Side-chain changes in an antibody Fv against an SRPBCC family protein

The target is an SRPBCC family protein from Chloroflexota: MTFTTVRGFVNELVIDAPPATVLAVVADPVAFAHLNPLVVKVEIDEQQPGYYTVTDRLGSGRFSFTVRYRAWMMIVEDGIDSAAWSFPRVHLRSKWRFLPRVDGTLARETVDIAMPSPVAAYVLRTARSAH

Starting Fv (numbered sequentially along each chain; H: and L: mark heavy and light residues, and target residues have no prefix): VH: QVQLVQSGAEVKKPGSSVKVSCKASGGTFSNYATSWVRQAPGQGLEWMGGIIPIFGLTNYAQKFQGRVTITADESTSTAYMELSSLRSEDTAVYYCARNNILFGSDPYFAVWGQGTMVTVSS VL: QSVLTQPPSVSGAPGQRVTISCTGGNSNPAGRGFVHWYQQLPGAAPKLLIYGNDERASGVPDRFSGSQSGTSASLAITGLQADDEADYYCQSLDLITDIQFFGGGTQLTVL

Folding the sequences together gives this model.
């Protein structure tokens, strides 16, 4: 029996643009997903509203490779909610919120990851190094 | 290019166990999954289970839970499948198959072993 | 329990187009994996043809193609040749449980 590990973290940054401008960009989940530099393709599932197939490029140089996964994305009032599922039983949820600031817009991402415990250290180390 | 070479054919009596080996050559990293798939004579392919060796993470089809054990030896690049309490309906060709992508992609079986015939007869 | 359903057999004349359907899998889109296709010639181990719904494996002619919509996937073979006569299997997984499963197989006959 393999146990499940759940971890969460928060990322923040300030965008030098008004909240309305930022929210206009994220009104399209496909365009929003492409803001992540790892994403090279986003395909819409015409028969499953809110679901997408995302292709990421990982690694660097000649040691890069692509991965594909199913994602769900939903626009909310001040952000976007998303979830992704990948082998081996990795379930990620991400919530972006875009809040007004004097110097622009505060973008806050709350991430929760559920995964089998044996893979947790590897997944979390990879997530930290991507910062 | 990875090649998978399996152990030779076996003849077993009901109630006994069989352990089939699957040795990989040409692989360079432990970021792969190895699955076992069987095929009874004249029948289709049936997934039994698999292992991700670097994590020791195993998963088994419900039909085989409790009778199948899949293991791996990283030092020899060899996976093993042991099936216990054998019955005549376990007579089949047993294949190992490997996918080279662990995370972010569905497993698919890019490389297959040659198959191991296991015959269970009294 | 997830099930992939294929027609037991299909046939076509040389030069024609045939399709093989693969329906079912996880009804929950969150758990629905991609569909992969294999060819099994008589007496041989299976060989990967299509992965990720529509990507051809190395060395597979472009007359083999895959597609997917909802819970239905399809393998298309154009320019049918006698040596395409084989058994064809689709395969997928449940992303929630990592349980993998094959379709029942389709015997292709070239008339």
């Amino acid at each position: 029996m393999t146990f499940t590990t759940v971890r969460g973290f928060v990322n923040e940054l300030v965008i030098d643009a008004p909240p309305a401008t930022v929210l206009a960009v994220v009104a399209d989940p496909v365009a929003f997903a492409h803001l992540n530099p790892l994403v090279v393709k986003v395909e819409i599932d015409e028969q499953q509203p809110g679901y997408y197939t995302v292709t990421d490029r990982l690694g660097s140089g000649r040691f890069s490779f692509t991965v594909r996964y199913r994602a769900w994305m939903m626009i909310v009032e001040d952000g976007i909610d998303s979830a992704a599922w990948s082998f081996p039983r990795v379930h990620l949820r991400s919530k972006w919120r875009f809040l007004p600031r004097v110097d622009g817009t505060l973008a806050r991402e709350t991430v929760d990851i559920a995964m089998p415990s044996p893979v947790a250290a590897y997944v979390l180390r990879t997530a930290r190094s991507a910062h | 290019q990875v090649q998978l070479v399996q152990s030779g054919a076996e003849v077993k009596k009901p109630g006994s166990s069989v352990k089939v080996s699957c040795k990989a050559s040409g692989g360079t990293f432990s970021n792969y999954a190895t699955s076992w798939v069987r095929q009874a004579p004249g029948q289709g392919l049936e997934w039994m289970g698999g292992i991700i060796p670097i994590f020791g993470l195993t998963n088994y089809a419900q039909k085989f839970q409790g009778r199948v054990t899949i293991t791996a030896d990283e030092s020899t690049s060899t996976a093993y499948m042991e099936l216990s309490s054998l019955r005549s309906e376990d007579t089949a060709v047993y294949y190992c198959a490997r996918n080279n992508i662990l995370f972010g992609s569905d497993p698919y079986f890019a490389v297959w072993g040659q198959g191991t015939m296991v015959t269970v007869s009294s | 329990q997830s099930v992939l359903t294929q027609p037991p057999s299909v046939s076509g004349a040389p030069g024609q187009r045939v399709t093989i359907s693969c329906t079912g899998g996880n009804s929950n889109p969150a758990g629905r994996g991609f569909v992969h296709w294999y060819q099994q010639l008589p007496g041989a181990a299976p060989k990967l043809l299509i992965y990720g719904n529509d990507e051809r494996a190395s060395g597979v002619p472009d007359r083999f193609s895959g597609s997917q919509s909802g819970t239905s996937a399809s393998l298309a073979i154009t320019g049918l040749q006698a040596d395409d006569e084989a058994d064809y299997y689709c395969q997928s997984l449940d992303l929630i449980t990592d349980i993998q499963f094959f379709g029942g197989g389709t015997q292709l006959t070239v008339l």

All structures and binding effects described here are computed predictions, not experimental measurements.

1. For L:P29R + L:G52R + L:L95D + L:D98Y, predicted binding is far lower than for the starting design, which remains the incumbent. Originally, L:Pro29 rests on Gln48 and Tyr51, the L:Gly52 backbone hydrogen-bonds to Arg68, L:Leu95 lies against Arg70 and Trp85, and L:Asp98 forms a salt bridge with Arg89. Removing that charge pair and putting a carboxylate beside Trp85 may both be costly, but the candidate cannot be placed reliably enough to tell.

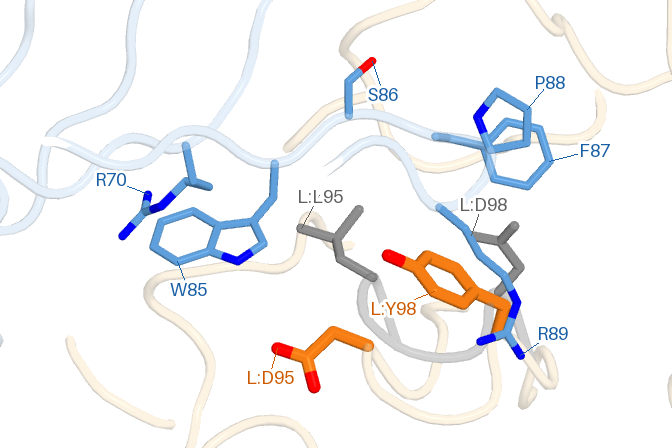
L:D98Y and L:L95D near Arg70, Trp85 and Arg89, with old side chains gray, new ones orange and target residues blue. Here and below, any dashes link polar atoms that lie close in one sampled model; only those that persist from model to model count as bonds in the text.

2. H:L57E + H:G104V + H:S105K + L:G52I, compared with the incumbent, produces much looser predicted binding. In the incumbent, H:Leu57 contacts Thr2, Pro88 and Pro116, H:Gly104 skims the target, and H:Ser105 and L:Gly52 hydrogen-bond to Arg68. No dependable pose emerges, so a misplaced charge near the prolines and crowding near Arg68 are only possibilities.

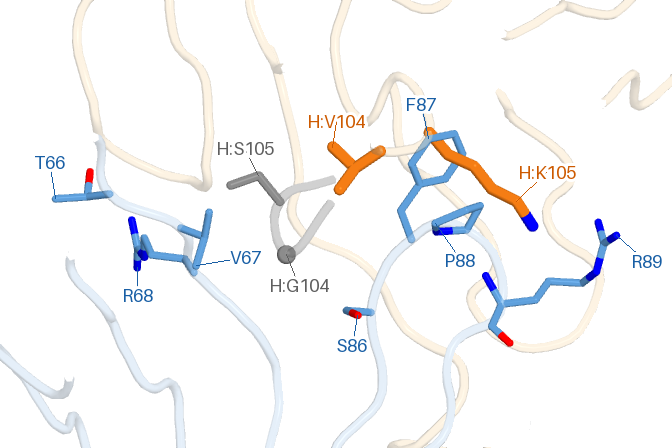
H:G104V and H:S105K laid onto the earlier design's pose, near Arg68, Ser86 and Phe87.

3. With H:F55K + L:F34D applied, binding is predicted to be sharply reduced. Charges replace two aromatic rings: H:Phe55 against Pro118 and Val119, and L:Phe34 against Thr53, Arg68 and Tyr69. Lost nonpolar packing is a plausible cause, although the new pose is uncertain.

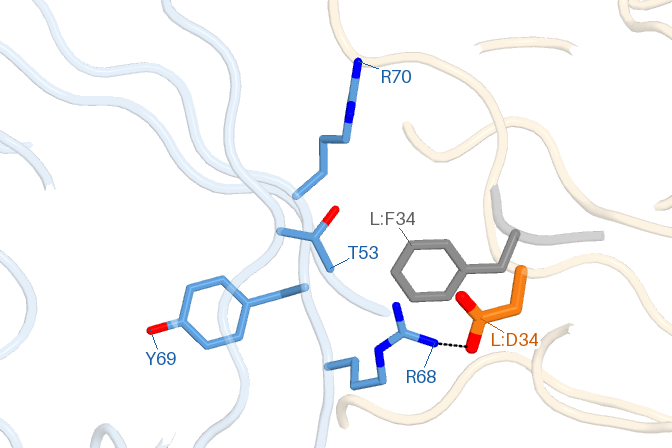
L:F34D beside Thr53, Arg68, Tyr69 and Arg70.

4. Judged against the incumbent, the modelled hold of H:N59G + H:F103L + L:P29R + L:T97R is looser. H:Leu103 keeps the phenylalanine's contacts with Pro88 and Tyr122 but misses Val119, and L:Arg29 only brushes the proline's partners, Gln48 and Tyr51. The other two positions have little target contact before or after. Thinner packing may explain the decline, even though L:Leu93 now reaches Phe87.

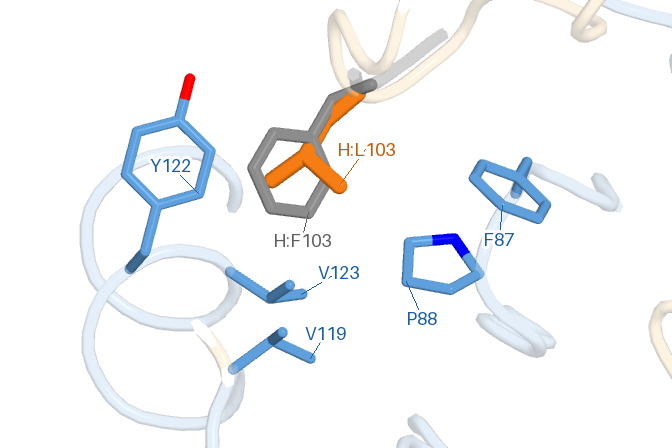
H:F103L near Pro88, Val119 and Tyr122.

5. For H:F103Y + L:R32E + L:G52D + L:D98Y, the model expects binding to fall steeply. The changes remove the like-charge pairing of L:Arg32 with Arg70, but also add a hydroxyl near Val119, put a side chain on the glycine bonded to Arg68 and give up the Arg89 salt bridge. Without a trustworthy pose, the cause stays unresolved.

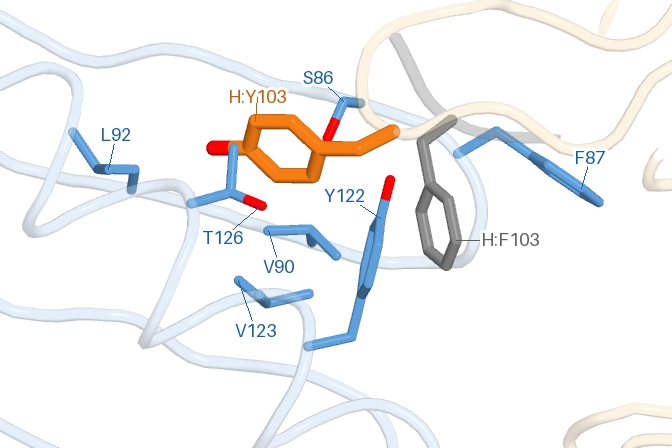
H:F103Y among Phe87, Val90, Tyr122 and Val123.

6. For L:P29Y + L:T97E, predicted binding is steady. L:Tyr29 retains Gln48 and Tyr51, reaches Arg70 and hydrogen-bonds to Asp45, while L:Glu97, like the threonine, only grazes Arg89. The added contacts bring no evident benefit, and the starting design stays.

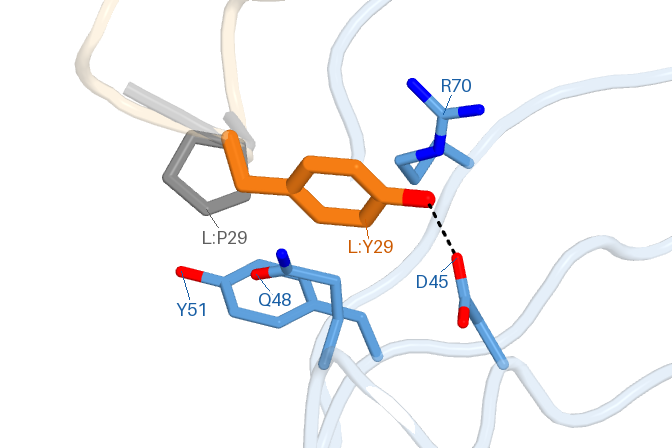
L:P29Y with Asp45, Gln48, Tyr51 and Arg70.

7. H:A33H + H:F103V produces predicted binding roughly equivalent to the incumbent's. H:His33 settles against Phe87, which the alanine hardly reached, whereas H:Val103 keeps Pro88 and Tyr122 but loses Val119. A gain and a loss may cancel; neither change is kept.

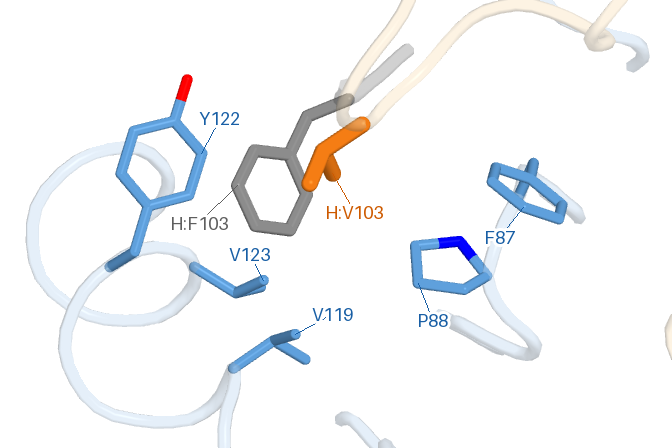
H:F103V near Phe87, Pro88, Val119 and Tyr122.

8. With H:G104S applied, predicted binding is enhanced, and this candidate becomes the incumbent. The glycine made only glancing contacts, whereas H:Ser104 and its neighbour H:Phe103 both form backbone-to-backbone hydrogen bonds with Phe87. H:Ile101 gains contact with Phe65 and H:Leu102 with Phe87, although H:Ser105 loses its bond to the Arg68 backbone. Serine, less flexible than glycine, may favor a CDR-H3 shape that pairs with the target loop.

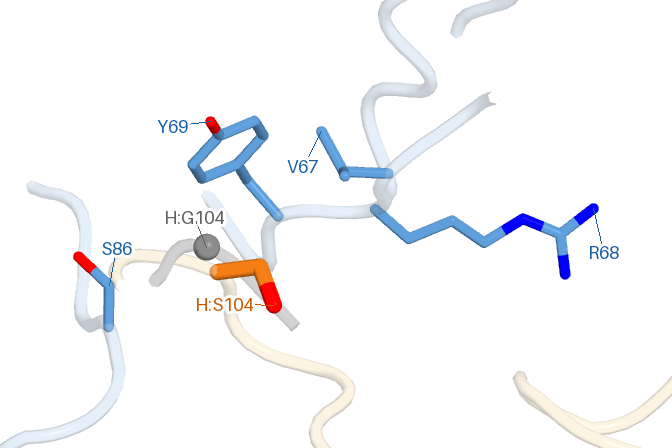
H:G104S beside Val67, Arg68, Tyr69 and Ser86.

9. Judged against the new incumbent, the L:A30G candidate's predicted hold is neither firmer nor looser. Removing the methyl group turns packing against Trp85 into a light touch on Trp85 and Tyr51, and a salt bridge from L:Glu55 to Arg68 is among the contacts lost elsewhere. The methyl appears dispensable, and the incumbent stands.

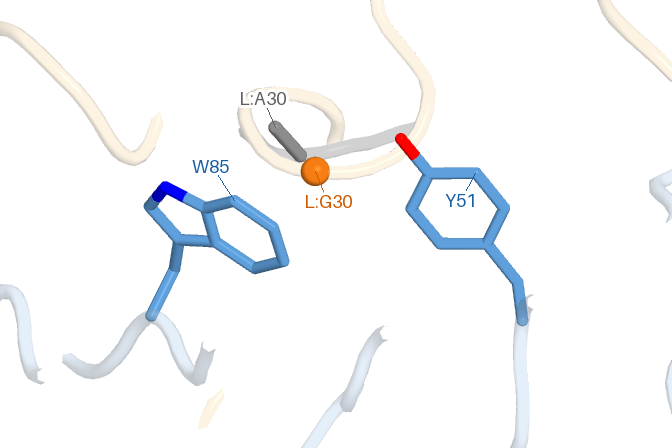
L:A30G beside Tyr51 and Trp85.

10. For H:P107I + L:A30G, the model expects binding to rise, and both changes are carried forward. H:Ile107 meets Phe87 as the proline did, and L:Gly30 again loosens from Trp85. Elsewhere, L:Leu93 joins the packing around Phe87 and H:Ser104 hydrogen-bonds to the Arg68 backbone. Since L:A30G alone is neutral, the gain probably depends on the isoleucine, alone or together with the glycine, perhaps through a closer hydrophobic fit around Phe87.

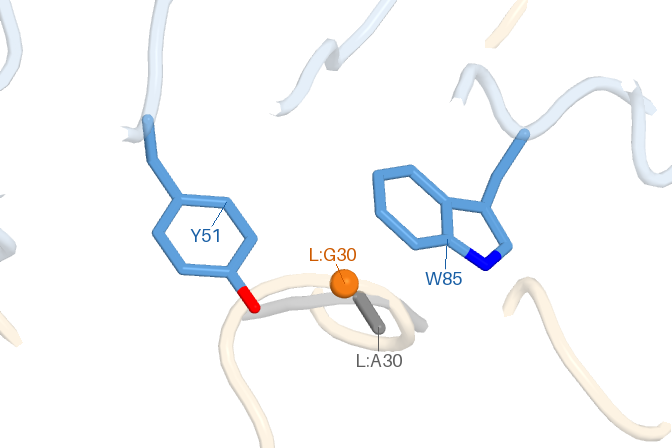
L:A30G with Tyr51 and Trp85 drawn.

11. For H:L57I + L:L95T, predicted binding is lower. H:Ile57 keeps Pro116 but trades Thr2 and Pro88 for Pro118. L:Thr95 merely skims Trp85 and His91, whereas the leucine lay against Trp85 and Ser86. Side chains that branch nearer the backbone may fit these sites less well than leucine, though neither change is tested alone.

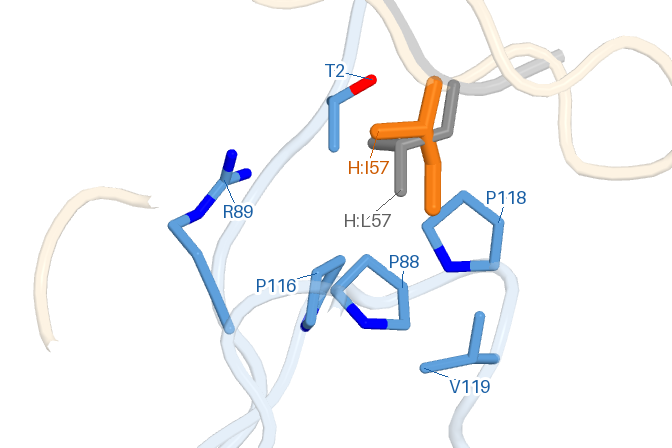
H:L57I among Thr2, Pro88, Pro116 and Pro118.

12. H:S104L, compared with the incumbent, produces looser predicted binding. Leucine contacts Tyr69 and bonds through its backbone to Ser86, but gives up the serine's hydrogen bonds to Arg68 and Phe87. Backbone pairing with Phe87 shifts to H:Ser105, H:Leu102 leaves Phe87 and H:Phe103 leaves Pro88. A bulkier side chain without a hydroxyl seems to push the loop out of register.

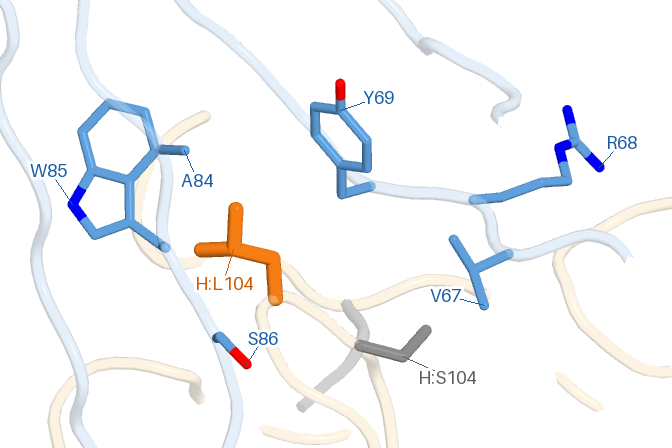
H:S104L near Arg68, Tyr69, Trp85 and Ser86.

13. With H:N31T + H:I101G + H:F103W + L:R32I applied, computed binding is enhanced, making this the incumbent. H:Trp103 preserves the Phe87 backbone bond and the Pro88 and Val90 contacts, exchanging Tyr122 and Val123 for Val119. L:Ile32 removes a positive charge near Arg70, H:Gly101 gives up Phe65, and position H:31 has no stable contact either way. Relieved repulsion and the larger ring may both help, but their shares cannot be separated.

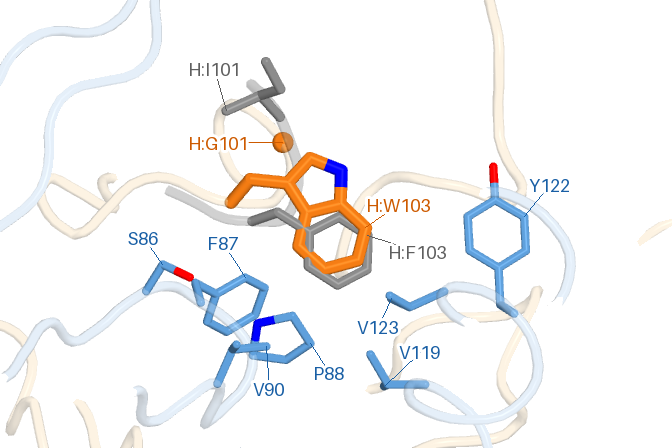
H:F103W and H:I101G with Phe87, Pro88, Val90 and Val119.

14. Against that incumbent, the modelled hold of H:L102G + H:I107L + L:P29I + L:G30A is far looser. H:Gly102 abandons the leucine's contacts with Phe87 and Pro88, and H:Trp103 loses Val90, Val119 and its Phe87 backbone bond. H:Leu107 still meets Phe87, L:Ile29 loses the proline's faint contacts, and the L:Ala30 backbone bonds to Gln48. The pattern suggests, without isolating it, that H:Leu102 braces CDR-H3.

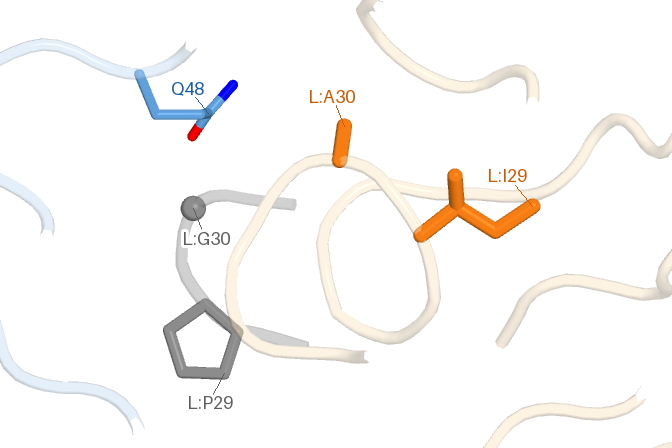
L:G30A and L:P29I near Gln48, with the old binder laid onto the new pose.

15. For L:L93K, the model expects binding to fall sharply. The leucine lies against Phe87, while the lysine finds no lasting partner. The H:Ser104 bond and H:Asp106 packing with Arg68 disappear too, as does the L:Leu95 backbone bond to His91. A charge is probably poorly tolerated in the nonpolar cluster around Phe87, disturbing neighbouring contacts as well.

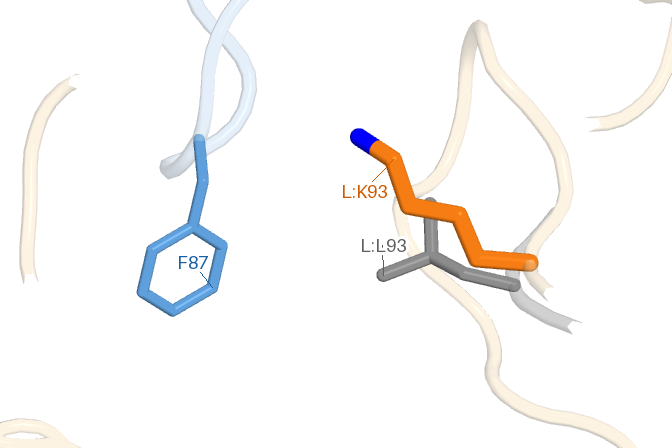
L:L93K beside Phe87.

16. For H:F55V, predicted binding is steady, and the incumbent is retained. Valine contacts Pro118, Val119 and Tyr122 just as phenylalanine does, which suggests that a smaller hydrophobic side chain is enough for this helical patch.

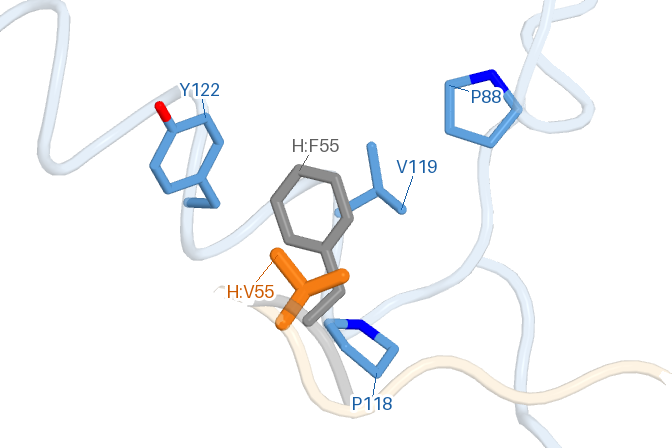
H:F55V near Pro118, Val119 and Tyr122.

The best design overall is candidate 13, predicted to bind far better than the start. It carries H:N31T + H:I101G + H:F103W + H:G104S + H:P107I + L:A30G + L:R32I.

Final sequence: VH: QVQLVQSGAEVKKPGSSVKVSCKASGGTFSTYATSWVRQAPGQGLEWMGGIIPIFGLTNYAQKFQGRVTITADESTSTAYMELSSLRSEDTAVYYCARNNGLWSSDIYFAVWGQGTMVTVSS VL: QSVLTQPPSVSGAPGQRVTISCTGGNSNPGGIGFVHWYQQLPGAAPKLLIYGNDERASGVPDRFSGSQSGTSASLAITGLQADDEADYYCQSLDLITDIQFFGGGTQLTVL

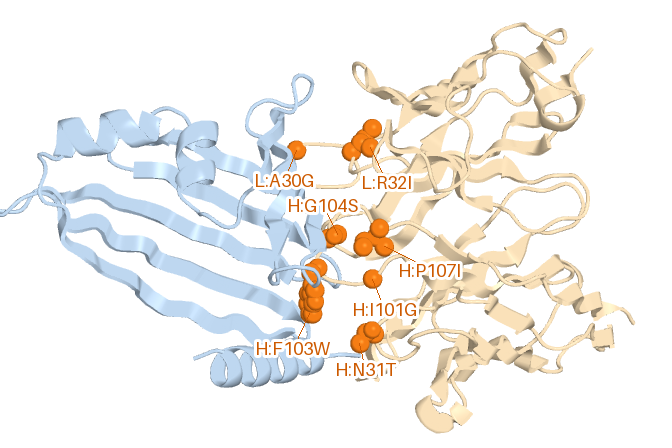
The final complex, with the target pale blue, the binder pale orange and side chains that differ from the start as orange spheres.

The predictions favor a hydrophobic enclosure for the target's Phe87 and Pro88 loop, built from H:Ile52, H:Leu57, H:Leu102, H:Trp103, H:Ile107 and L:Leu93. They also favor a small polar serine at H:104, which bonds to the backbones of both Phe87 and Arg68. Around this core, the preferred design has a nonpolar side chain at H:55, phenylalanine at L:34, leucine at L:95 against Trp85, aspartates at H:106 and L:98 near Arg68 and Arg89, and no positive charge at L:32 beside Arg70.

The clearest things to avoid are lysine at L:93 and a bulky leucine at H:104, each tested alone. Replacing L:Gly52, L:Asp98 or H:Leu102, or putting charges at the outer nonpolar contacts, is also disfavored in the predictions, though that evidence comes only from combined changes.